# Designing a Minibinder Against a HigA-Family Antidote Protein

The target is the addiction module antidote protein of the HigA family from Nitrosomonadaceae. The binder is a minibinder of 83 residues.

Target sequence: MITKDNRRNLISHPGEILKGEFLEPLGISVYALANAIGVPRTRLNDIVLKRRGISADTALRLARFFDMTPNYWLNLQTHYDLVMAETEPENTLAKVLTLKDIKKEAVHA

Starting binder sequence: DDAELRRRARRSPAVAAILGDDFEVIRARRRRLPLGVSRYSFIARAGGRIVALLIYFTPDGPRAVSDLSEATARRLVAAILAL

Every structure and every effect described here is computed, with designs ranked on the predicted binding interface, and nothing has been measured.

## 1. A16→R

Q: Binder residue A16 sits on helix 2 and has no steady contact with the target. The variant makes one replacement, A16→R, trading a tiny side chain for a long, positively charged one. What happens to the ranking?

A: The replacement is predicted to be harmless, and the variant ranks about level with the starting design, which stays the best design so far. R16 finds no steady target contact either. The likely reason is simply that this position lies away from the interface, so even a large change in size and charge has little to act on.

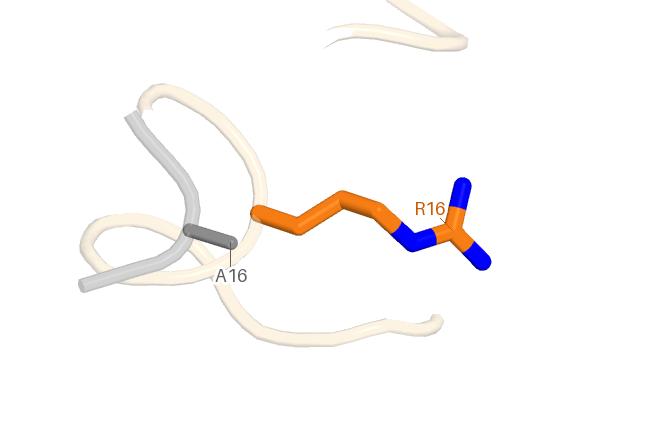
Close-up of A16→R, with the old side chain in gray and the new one in orange; no target residue (these are shown in blue) is close enough to be drawn. Here and below, any dashes link polar atoms that lie close in one sampled model; the text follows the consensus of the predictions, so the two can differ.

## 2. Y56→K

Q: Y56, on strand 3 of the binder, hydrogen-bonds to the target's S12, both to its side chain and to its backbone. The variant carries Y56→K, which keeps a polar tip but loses the aromatic ring. Is a polar tip enough?

A: It is not, by this prediction: the variant ranks worse, and the best design so far is unchanged. K56 hydrogen-bonds to the backbone of the target's L10 instead, and both links to S12 are gone. Elsewhere, binder I26 gains contact with the target's P25, while binder V65 loses N75. One new hydrogen bond probably doesn't make up for the two lost at S12.

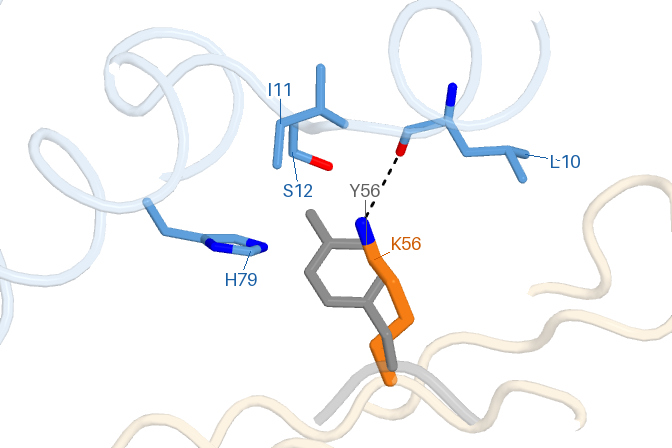
Close-up of Y56→K with the target's L10, I11, S12 and H79.

## 3. I43→F

Q: I43, on strand 2 of the binder, rests against the target's F22. The variant carries I43→F, placing an aromatic ring opposite another. Does the larger ring help?

A: Computed binding goes down, so I43 stays. F43 still meets F22, but binder P34 loses its contact with the target's L10. The ring may be too bulky for this spot, since the intended neighbor is kept and the ranking still falls.

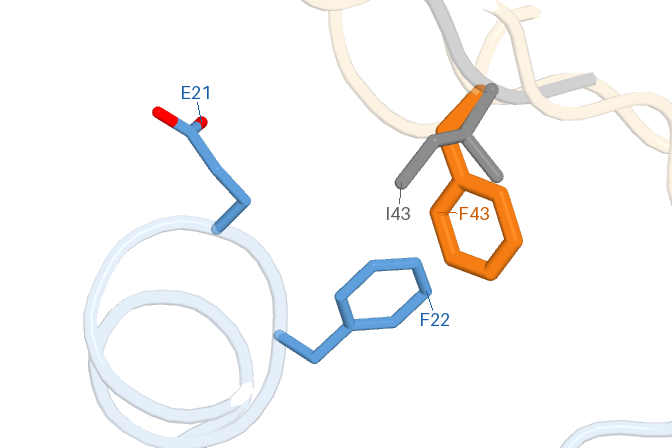
Close-up of I43→F with the target's E21 and F22.

## 4. D2→E and R63→L

Q: This variant makes two replacements. D2, on helix 1, has no steady target contact, and D2→E keeps its negative charge. R63, on strand 4, lies against the target's H79, and R63→L swaps a long charged side chain for a shorter greasy one. How does the pair fare?

A: The pair is predicted to be helpful. The variant ranks better and becomes the best design so far, so E2 and L63 are carried forward. E2 still has no steady target contact, and L63 still lies against H79. The two were never tried apart, so neither can be given the credit. L63 is the likelier source, because it is the one at the interface, but the listed contacts don't explain the gain.

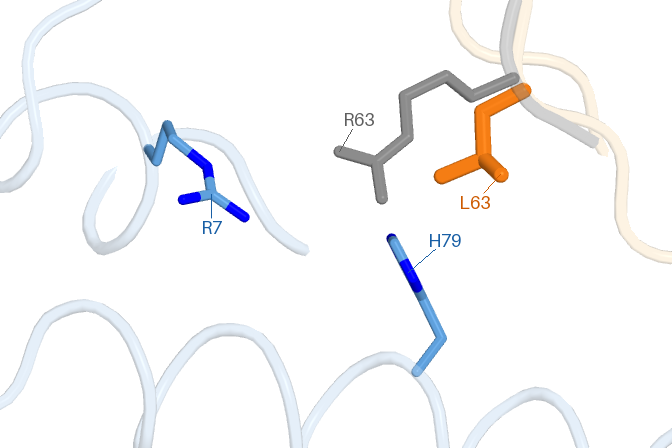
Close-up of R63→L with the target's R7 and H79.

## 5. D67→N

Q: Binder residue D67 lies in a loop, against the target's M68. The variant carries D67→N, which keeps almost the same size and shape but removes the negative charge. Does the charge matter?

A: The replacement is predicted to be harmful, and D67 is kept. N67 holds on to M68 and even adds the target's Y72. Away from the edit, though, binder L33 loses the target's L10 and binder R49 loses the target's own D67. The lost charge may be part of the reason, as it is the main difference between the two side chains, but the local contacts alone would not have foretold the drop.

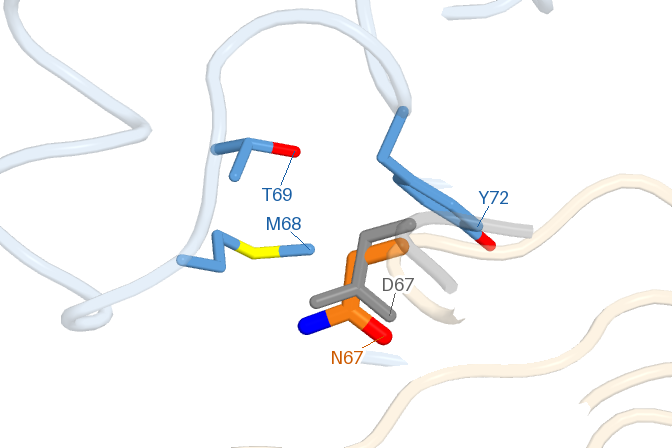
Close-up of D67→N in the binder with the target's M68, T69 and Y72.

## 6. I43→V

Q: Position 43 on strand 2 comes up again. In the best design so far, I43 touches the target's E21 and F22. The variant carries I43→V, which trims the side chain by one carbon. Does a smaller group suffice?

A: This variant ranks better and becomes the best design so far, with V43 now carried forward alongside E2 and L63. V43 keeps F22 and lets go of E21. Together with the poorer result for phenylalanine here, this suggests that the space facing F22 is limited and that a compact greasy side chain suits it.

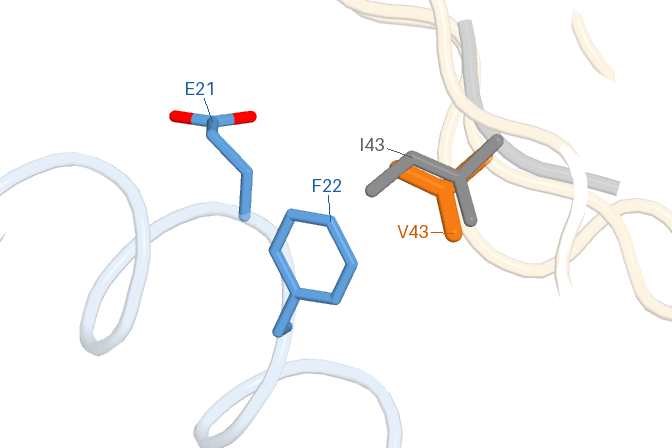
Close-up of I43→V with the target's E21 and F22.

## 7. R45→M

Q: R45, near the end of strand 2, makes only marginal contact with the target's L26. The variant carries R45→M, replacing a charged side chain with a flexible, uncharged one. Does a greasier residue do better beside a leucine?

A: There is no real change in the ranking, and R45 stays. M45 has no steady target contact, while binder R29 gains a hydrogen bond to the backbone of the target's G20. Position 45 had little hold on the target to begin with, which probably explains why losing the arginine costs so little.

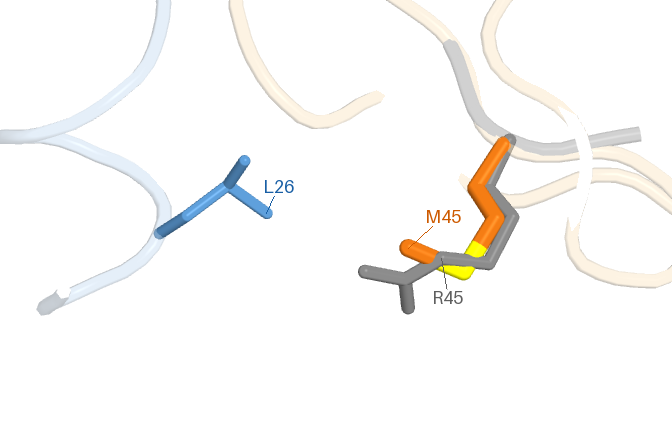
Close-up of R45→M with the target's L26.

## 8. R27→G and I50→V

Q: Two replacements arrive together. R27, on strand 1, forms a salt bridge with the target's E21, hydrogen-bonds to the backbone of G20 and lies against P25. I50, on strand 3, pairs backbone to backbone with the target's F66 and also touches it with its side chain. The variant carries R27→G, which removes the side chain, and I50→V, which shortens one. What is the combined effect?

A: Computed binding goes down, and the best design so far is unchanged. G27 keeps no steady target contact, whereas V50 retains both of its links to F66. Binder R39 also loses its salt bridge with the target's E16. The edits can't be separated here, but the contacts point to the missing arginine, which had offered a positive charge to an acidic residue.

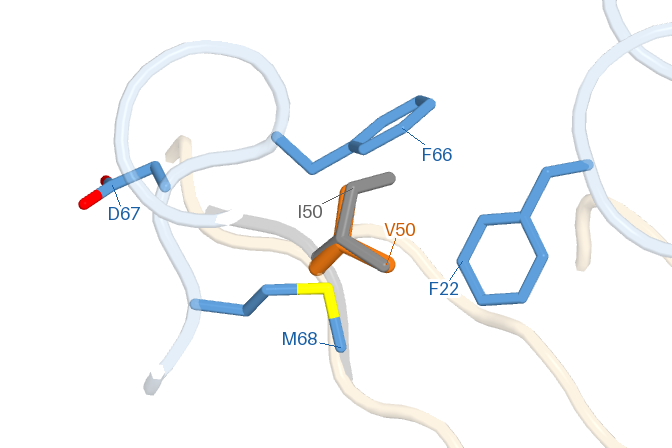
Close-up of I50→V with the target's F22, F66, D67 and M68.

## 9. I26→L

Q: I26, on strand 1, nestles against the target's P25 and L26. The variant carries I26→L, a greasy residue of the same size but with its branch one carbon farther out. Can such a subtle swap matter?

A: It can, in the model: the variant ranks worse, and I26 is kept. L26 of the binder still touches the target's L26 but no longer reaches P25. As the two side chains have the same size and polarity, the difference probably lies in their shape.

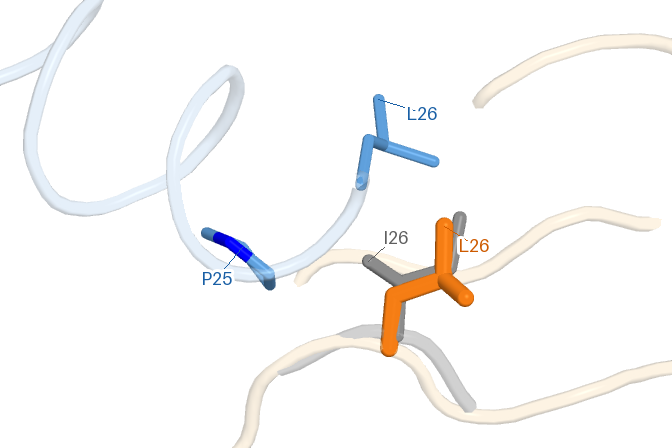
Close-up of I26→L in the binder with the target's P25 and L26.

## 10. R45→K

Q: Back on strand 2, R45 still has only its slight contact with the target's L26. The variant carries R45→K, which preserves the positive charge. Does keeping the charge make any difference?

A: The ranking stays about where it was, and R45 remains. K45 makes no steady target contact, and binder L63 picks up a firmer contact with the target's H79. Charged or uncharged, the residues tried at this position rank alike, which fits a site at the margin of the interface.

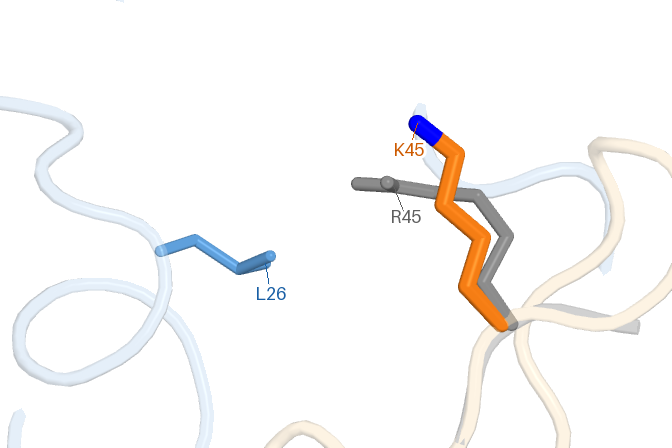
Close-up of R45→K with the target's L26.

## 11. A52→V

Q: A52, on strand 3, fits against two of the target's aromatic residues, F22 and Y72. The variant carries A52→V, adding two carbons where the neighbors are already greasy. Does the extra surface pay off?

A: The replacement is predicted to diminish binding strongly. The variant ranks far worse, and A52 stays. V52 still touches both F22 and Y72, but the surroundings shift: V43 trades F22 for E21, L33 loses the target's L10, and Y56 loses its hydrogen bond to the backbone of S12. Binder D67 does gain Y72. Crowding is the likely cause, with the added bulk disturbing neighbors that had fitted well.

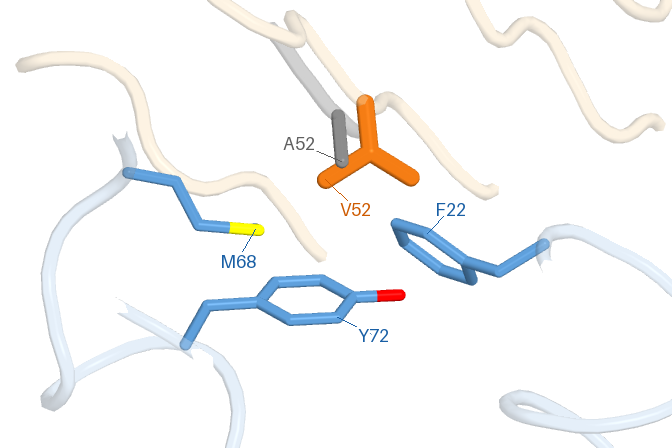
Close-up of A52→V with the target's F22, M68 and Y72.

## 12. I50→L

Q: I50, also on strand 3, pairs with the backbone of the target's F66 and rests against its side chain. The variant carries I50→L, with the same size and greasiness but a different shape. Is this position as particular as its neighbors?

A: Apparently not, since the variant ranks about the same and I50 is retained. L50 touches F22 as well as F66, and its backbone pairing moves to the target's D67. Both side chains are greasy and equal in size, which may be why the exchange is predicted to be harmless.

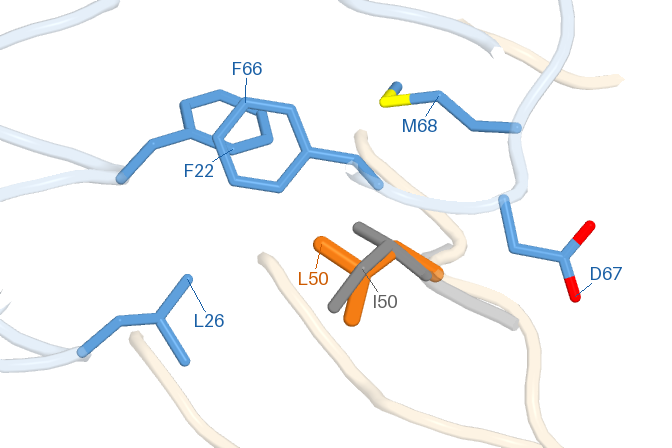
Close-up of I50→L with the target's F22, L26, F66, D67 and M68.

## 13. L63→I

Q: L63, carried forward on strand 4, has a light contact with the target's H79. The variant carries L63→I, another greasy residue of equal size. Does the exact shape count here?

A: It makes no clear difference, and L63 stays. I63 sits more firmly against H79, yet the ranking hardly moves. A closer contact with one residue is evidently not enough to lift the prediction, and the likeness of the two side chains probably accounts for the tie.

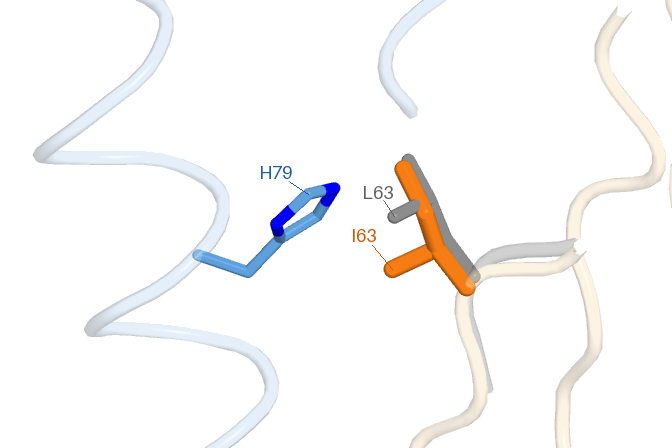
Close-up of L63→I with the target's H79.

## 14. R29→I and Y56→L

Q: This variant replaces two polar residues with greasy ones. R29, on strand 1, forms a salt bridge with the target's E21. Y56, on strand 3, touches I11 and hydrogen-bonds to S12, at both its side chain and its backbone. With R29→I and Y56→L in place, how does the design rank?

A: It ranks worse, and the best design so far is unchanged. I29 has only a faint contact with E21, and L56 has no steady target contact. Binder R31 also loses its salt bridge with E16, though P59 gains the target's I2. Neither edit can be blamed alone, but both remove polar links that an uncharged, greasy side chain cannot replace.

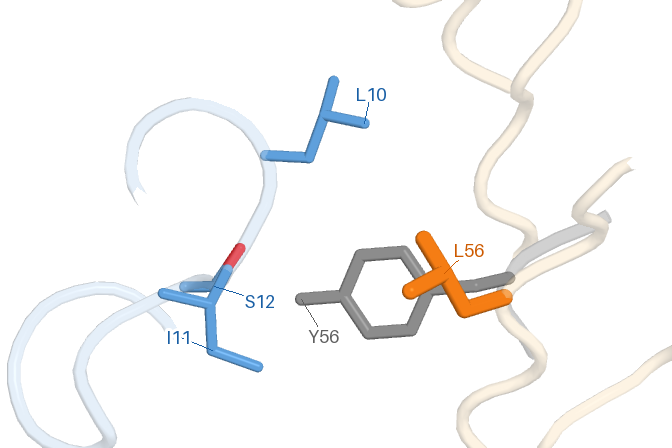
Close-up of Y56→L with the target's L10, I11 and S12.

## 15. R27→I and L35→N

Q: R27 still bridges to the target's E21, hydrogen-bonds to the backbone of G20 and touches P25. L35, in a loop, lies against N6. The variant carries R27→I, greasy in place of charged, and L35→N, polar in place of greasy. What does the double exchange do?

A: It is expected to reduce affinity by a large margin, and both original residues stay. I27 only grazes E21, while N35 hydrogen-bonds to the backbone of the target's N9. I26 loses both P25 and L26. Binder R31 swaps its salt bridge with E16 for one with E21 and adds a hydrogen bond to the backbone of G20, while R29 gains P25. The loss of charge opposite E21 is a likely contributor, though this pair alone cannot settle it.

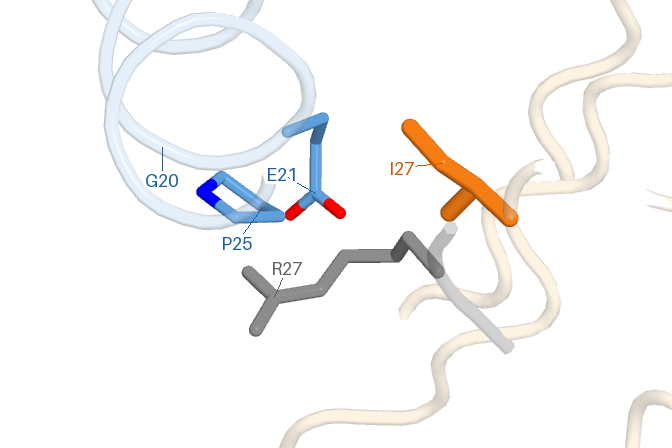
Close-up of R27→I with the target's G20, E21 and P25.

## 16. V65→F

Q: V65, on strand 4, touches the target's Y72, N75 and L76. The variant carries V65→F, a much larger, aromatic side chain. Is there room for it?

A: There seems to be: the variant ranks better and becomes the best design so far, so F65 joins E2, V43 and L63. F65 keeps N75 and L76 and gives up Y72 for H79, which L63 now meets more firmly too. Binder R39 loses its salt bridge with E16, yet the balance is still favorable. The broad greasy ring probably covers this part of the target better than valine does.

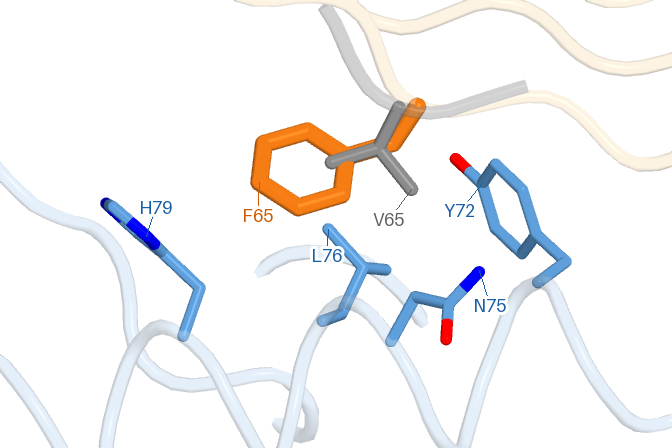
Close-up of V65→F with the target's Y72, N75, L76 and H79.

## 17. L35→Q

Q: L35 is now tested by itself. In its loop, it touches the target's I2 and N6. The variant carries L35→Q, which is similar in length but polar. Does the loop need a greasy residue?

A: The replacement is predicted to be harmless, neither raising nor lowering the ranking noticeably, and L35 stays. Q35 keeps N6 and loses I2. With one greasy and one polar neighbor, the position may be able to accept either kind of side chain.

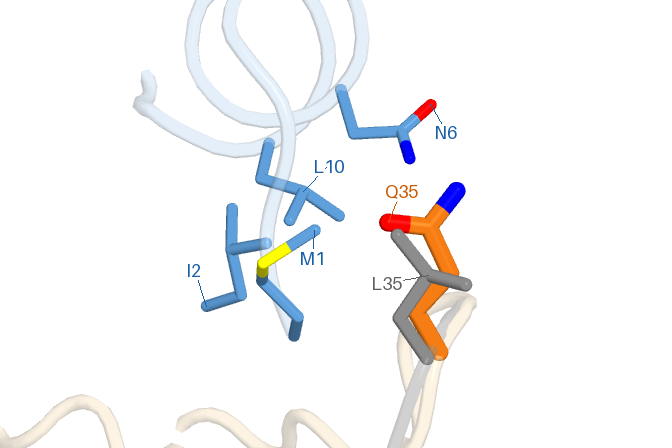
Close-up of L35→Q with the target's M1, I2, N6 and L10.

## 18. L35→D

Q: The same loop residue, still touching I2 and N6, is now given a negative charge with L35→D. Is that a step too far?

A: The ranking again barely changes, and L35 remains. D35 drops the contact with I2 and forms a hydrogen bond with N6. That new polar link probably offsets the greasy contact it replaces.

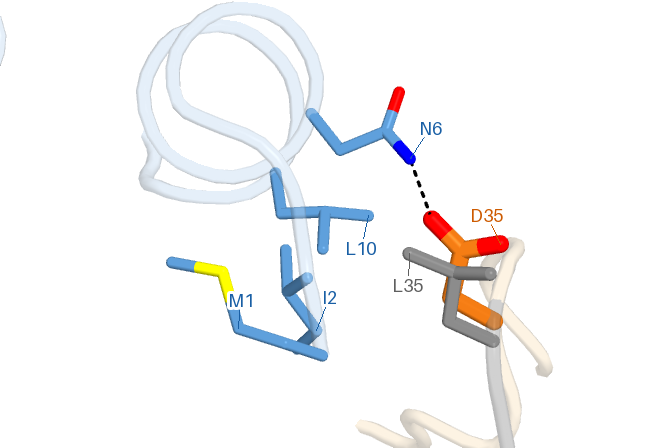
Close-up of L35→D with the target's M1, I2, N6 and L10.

## 19. V43→R and F65→L

Q: Two residues carried forward are changed at once. V43, on strand 2, rests against F22, and F65, on strand 4, covers N75, L76 and H79. The variant carries V43→R, long and charged, and F65→L, greasy but without a ring. Can the interface absorb both?

A: Computed binding goes down, and V43 and F65 stay. R43 still touches F22 and hydrogen-bonds to the backbone of E21, while L65 keeps L76 and H79 but loses N75. Binder R45 gains a salt bridge with the target's D67, which I50 now touches, and L54 gains L76. Against that, I26 loses P25 and L26, and R27 loses its hydrogen bond to the backbone of G20. The shares of the two edits are unknown, but a bulky charged group facing F22 is a plausible handicap.

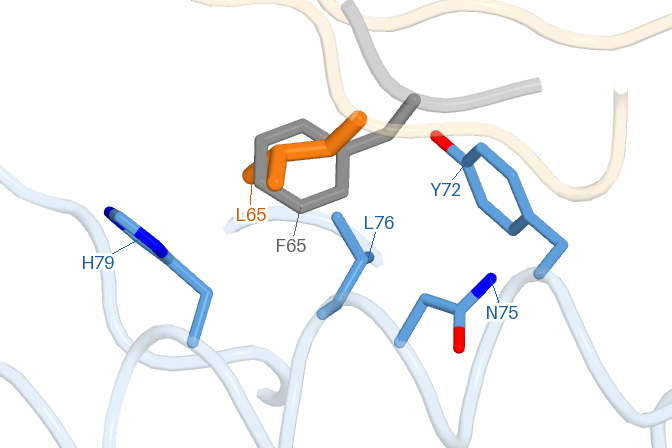
Close-up of F65→L with the target's Y72, N75, L76 and H79.

## The final design

The overall best is the starting design with four replacements: D2→E, I43→V, R63→L and V65→F. It ranks far better than the start, and its predicted interface is confident.

Final binder sequence: DEAELRRRARRSPAVAAILGDDFEVIRARRRRLPLGVSRYSFVARAGGRIVALLIYFTPDGPLAFSDLSEATARRLVAAILAL

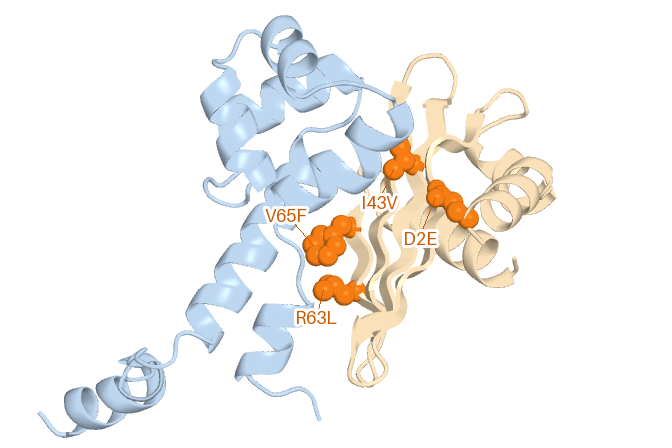
The whole final complex, with the target in pale blue, the binder in pale orange, and the side chains that differ from the start shown as orange spheres.

## What this target wants from a binder

The predictions favor a compact greasy surface with polar anchors around it. Opposite the target's F22, position 43 does best with valine: isoleucine ranks lower, phenylalanine lower still, and arginine did poorly in a paired test. Nearby, position 52 should stay as small as alanine, since valine there is strongly disfavored. Position 26 favors isoleucine over leucine, against P25 and L26.

Toward N75, L76 and H79, there is room for more bulk. Phenylalanine at 65 beats valine, and the return to leucine fared worse, though only alongside another edit. At 63, beside H79, leucine and isoleucine rank alike; leucine's advantage over arginine is likely but was never isolated.

Among the polar anchors, Y56 should be kept for its hydrogen bonds to S12. Arginine at 27 appears valuable opposite the acidic E21, as both variants lacking it ranked worse, though each carried a second edit. The case for R29, which also bridges to E21, rests on a single paired test. Binder D67 is favored over asparagine.

Some positions are forgiving. Residue 35 accepts leucine, glutamine or aspartate, 45 accepts arginine, methionine or lysine, and 50 accepts isoleucine or leucine. Position 16 seems to lie outside the interface.

What the predictions advise against is extra bulk near F22 and the loss of polar links to S12 and E21. They also show that keeping a contact is no guarantee: several variants still touched the same target residues and ranked worse, so fit matters as much as touch.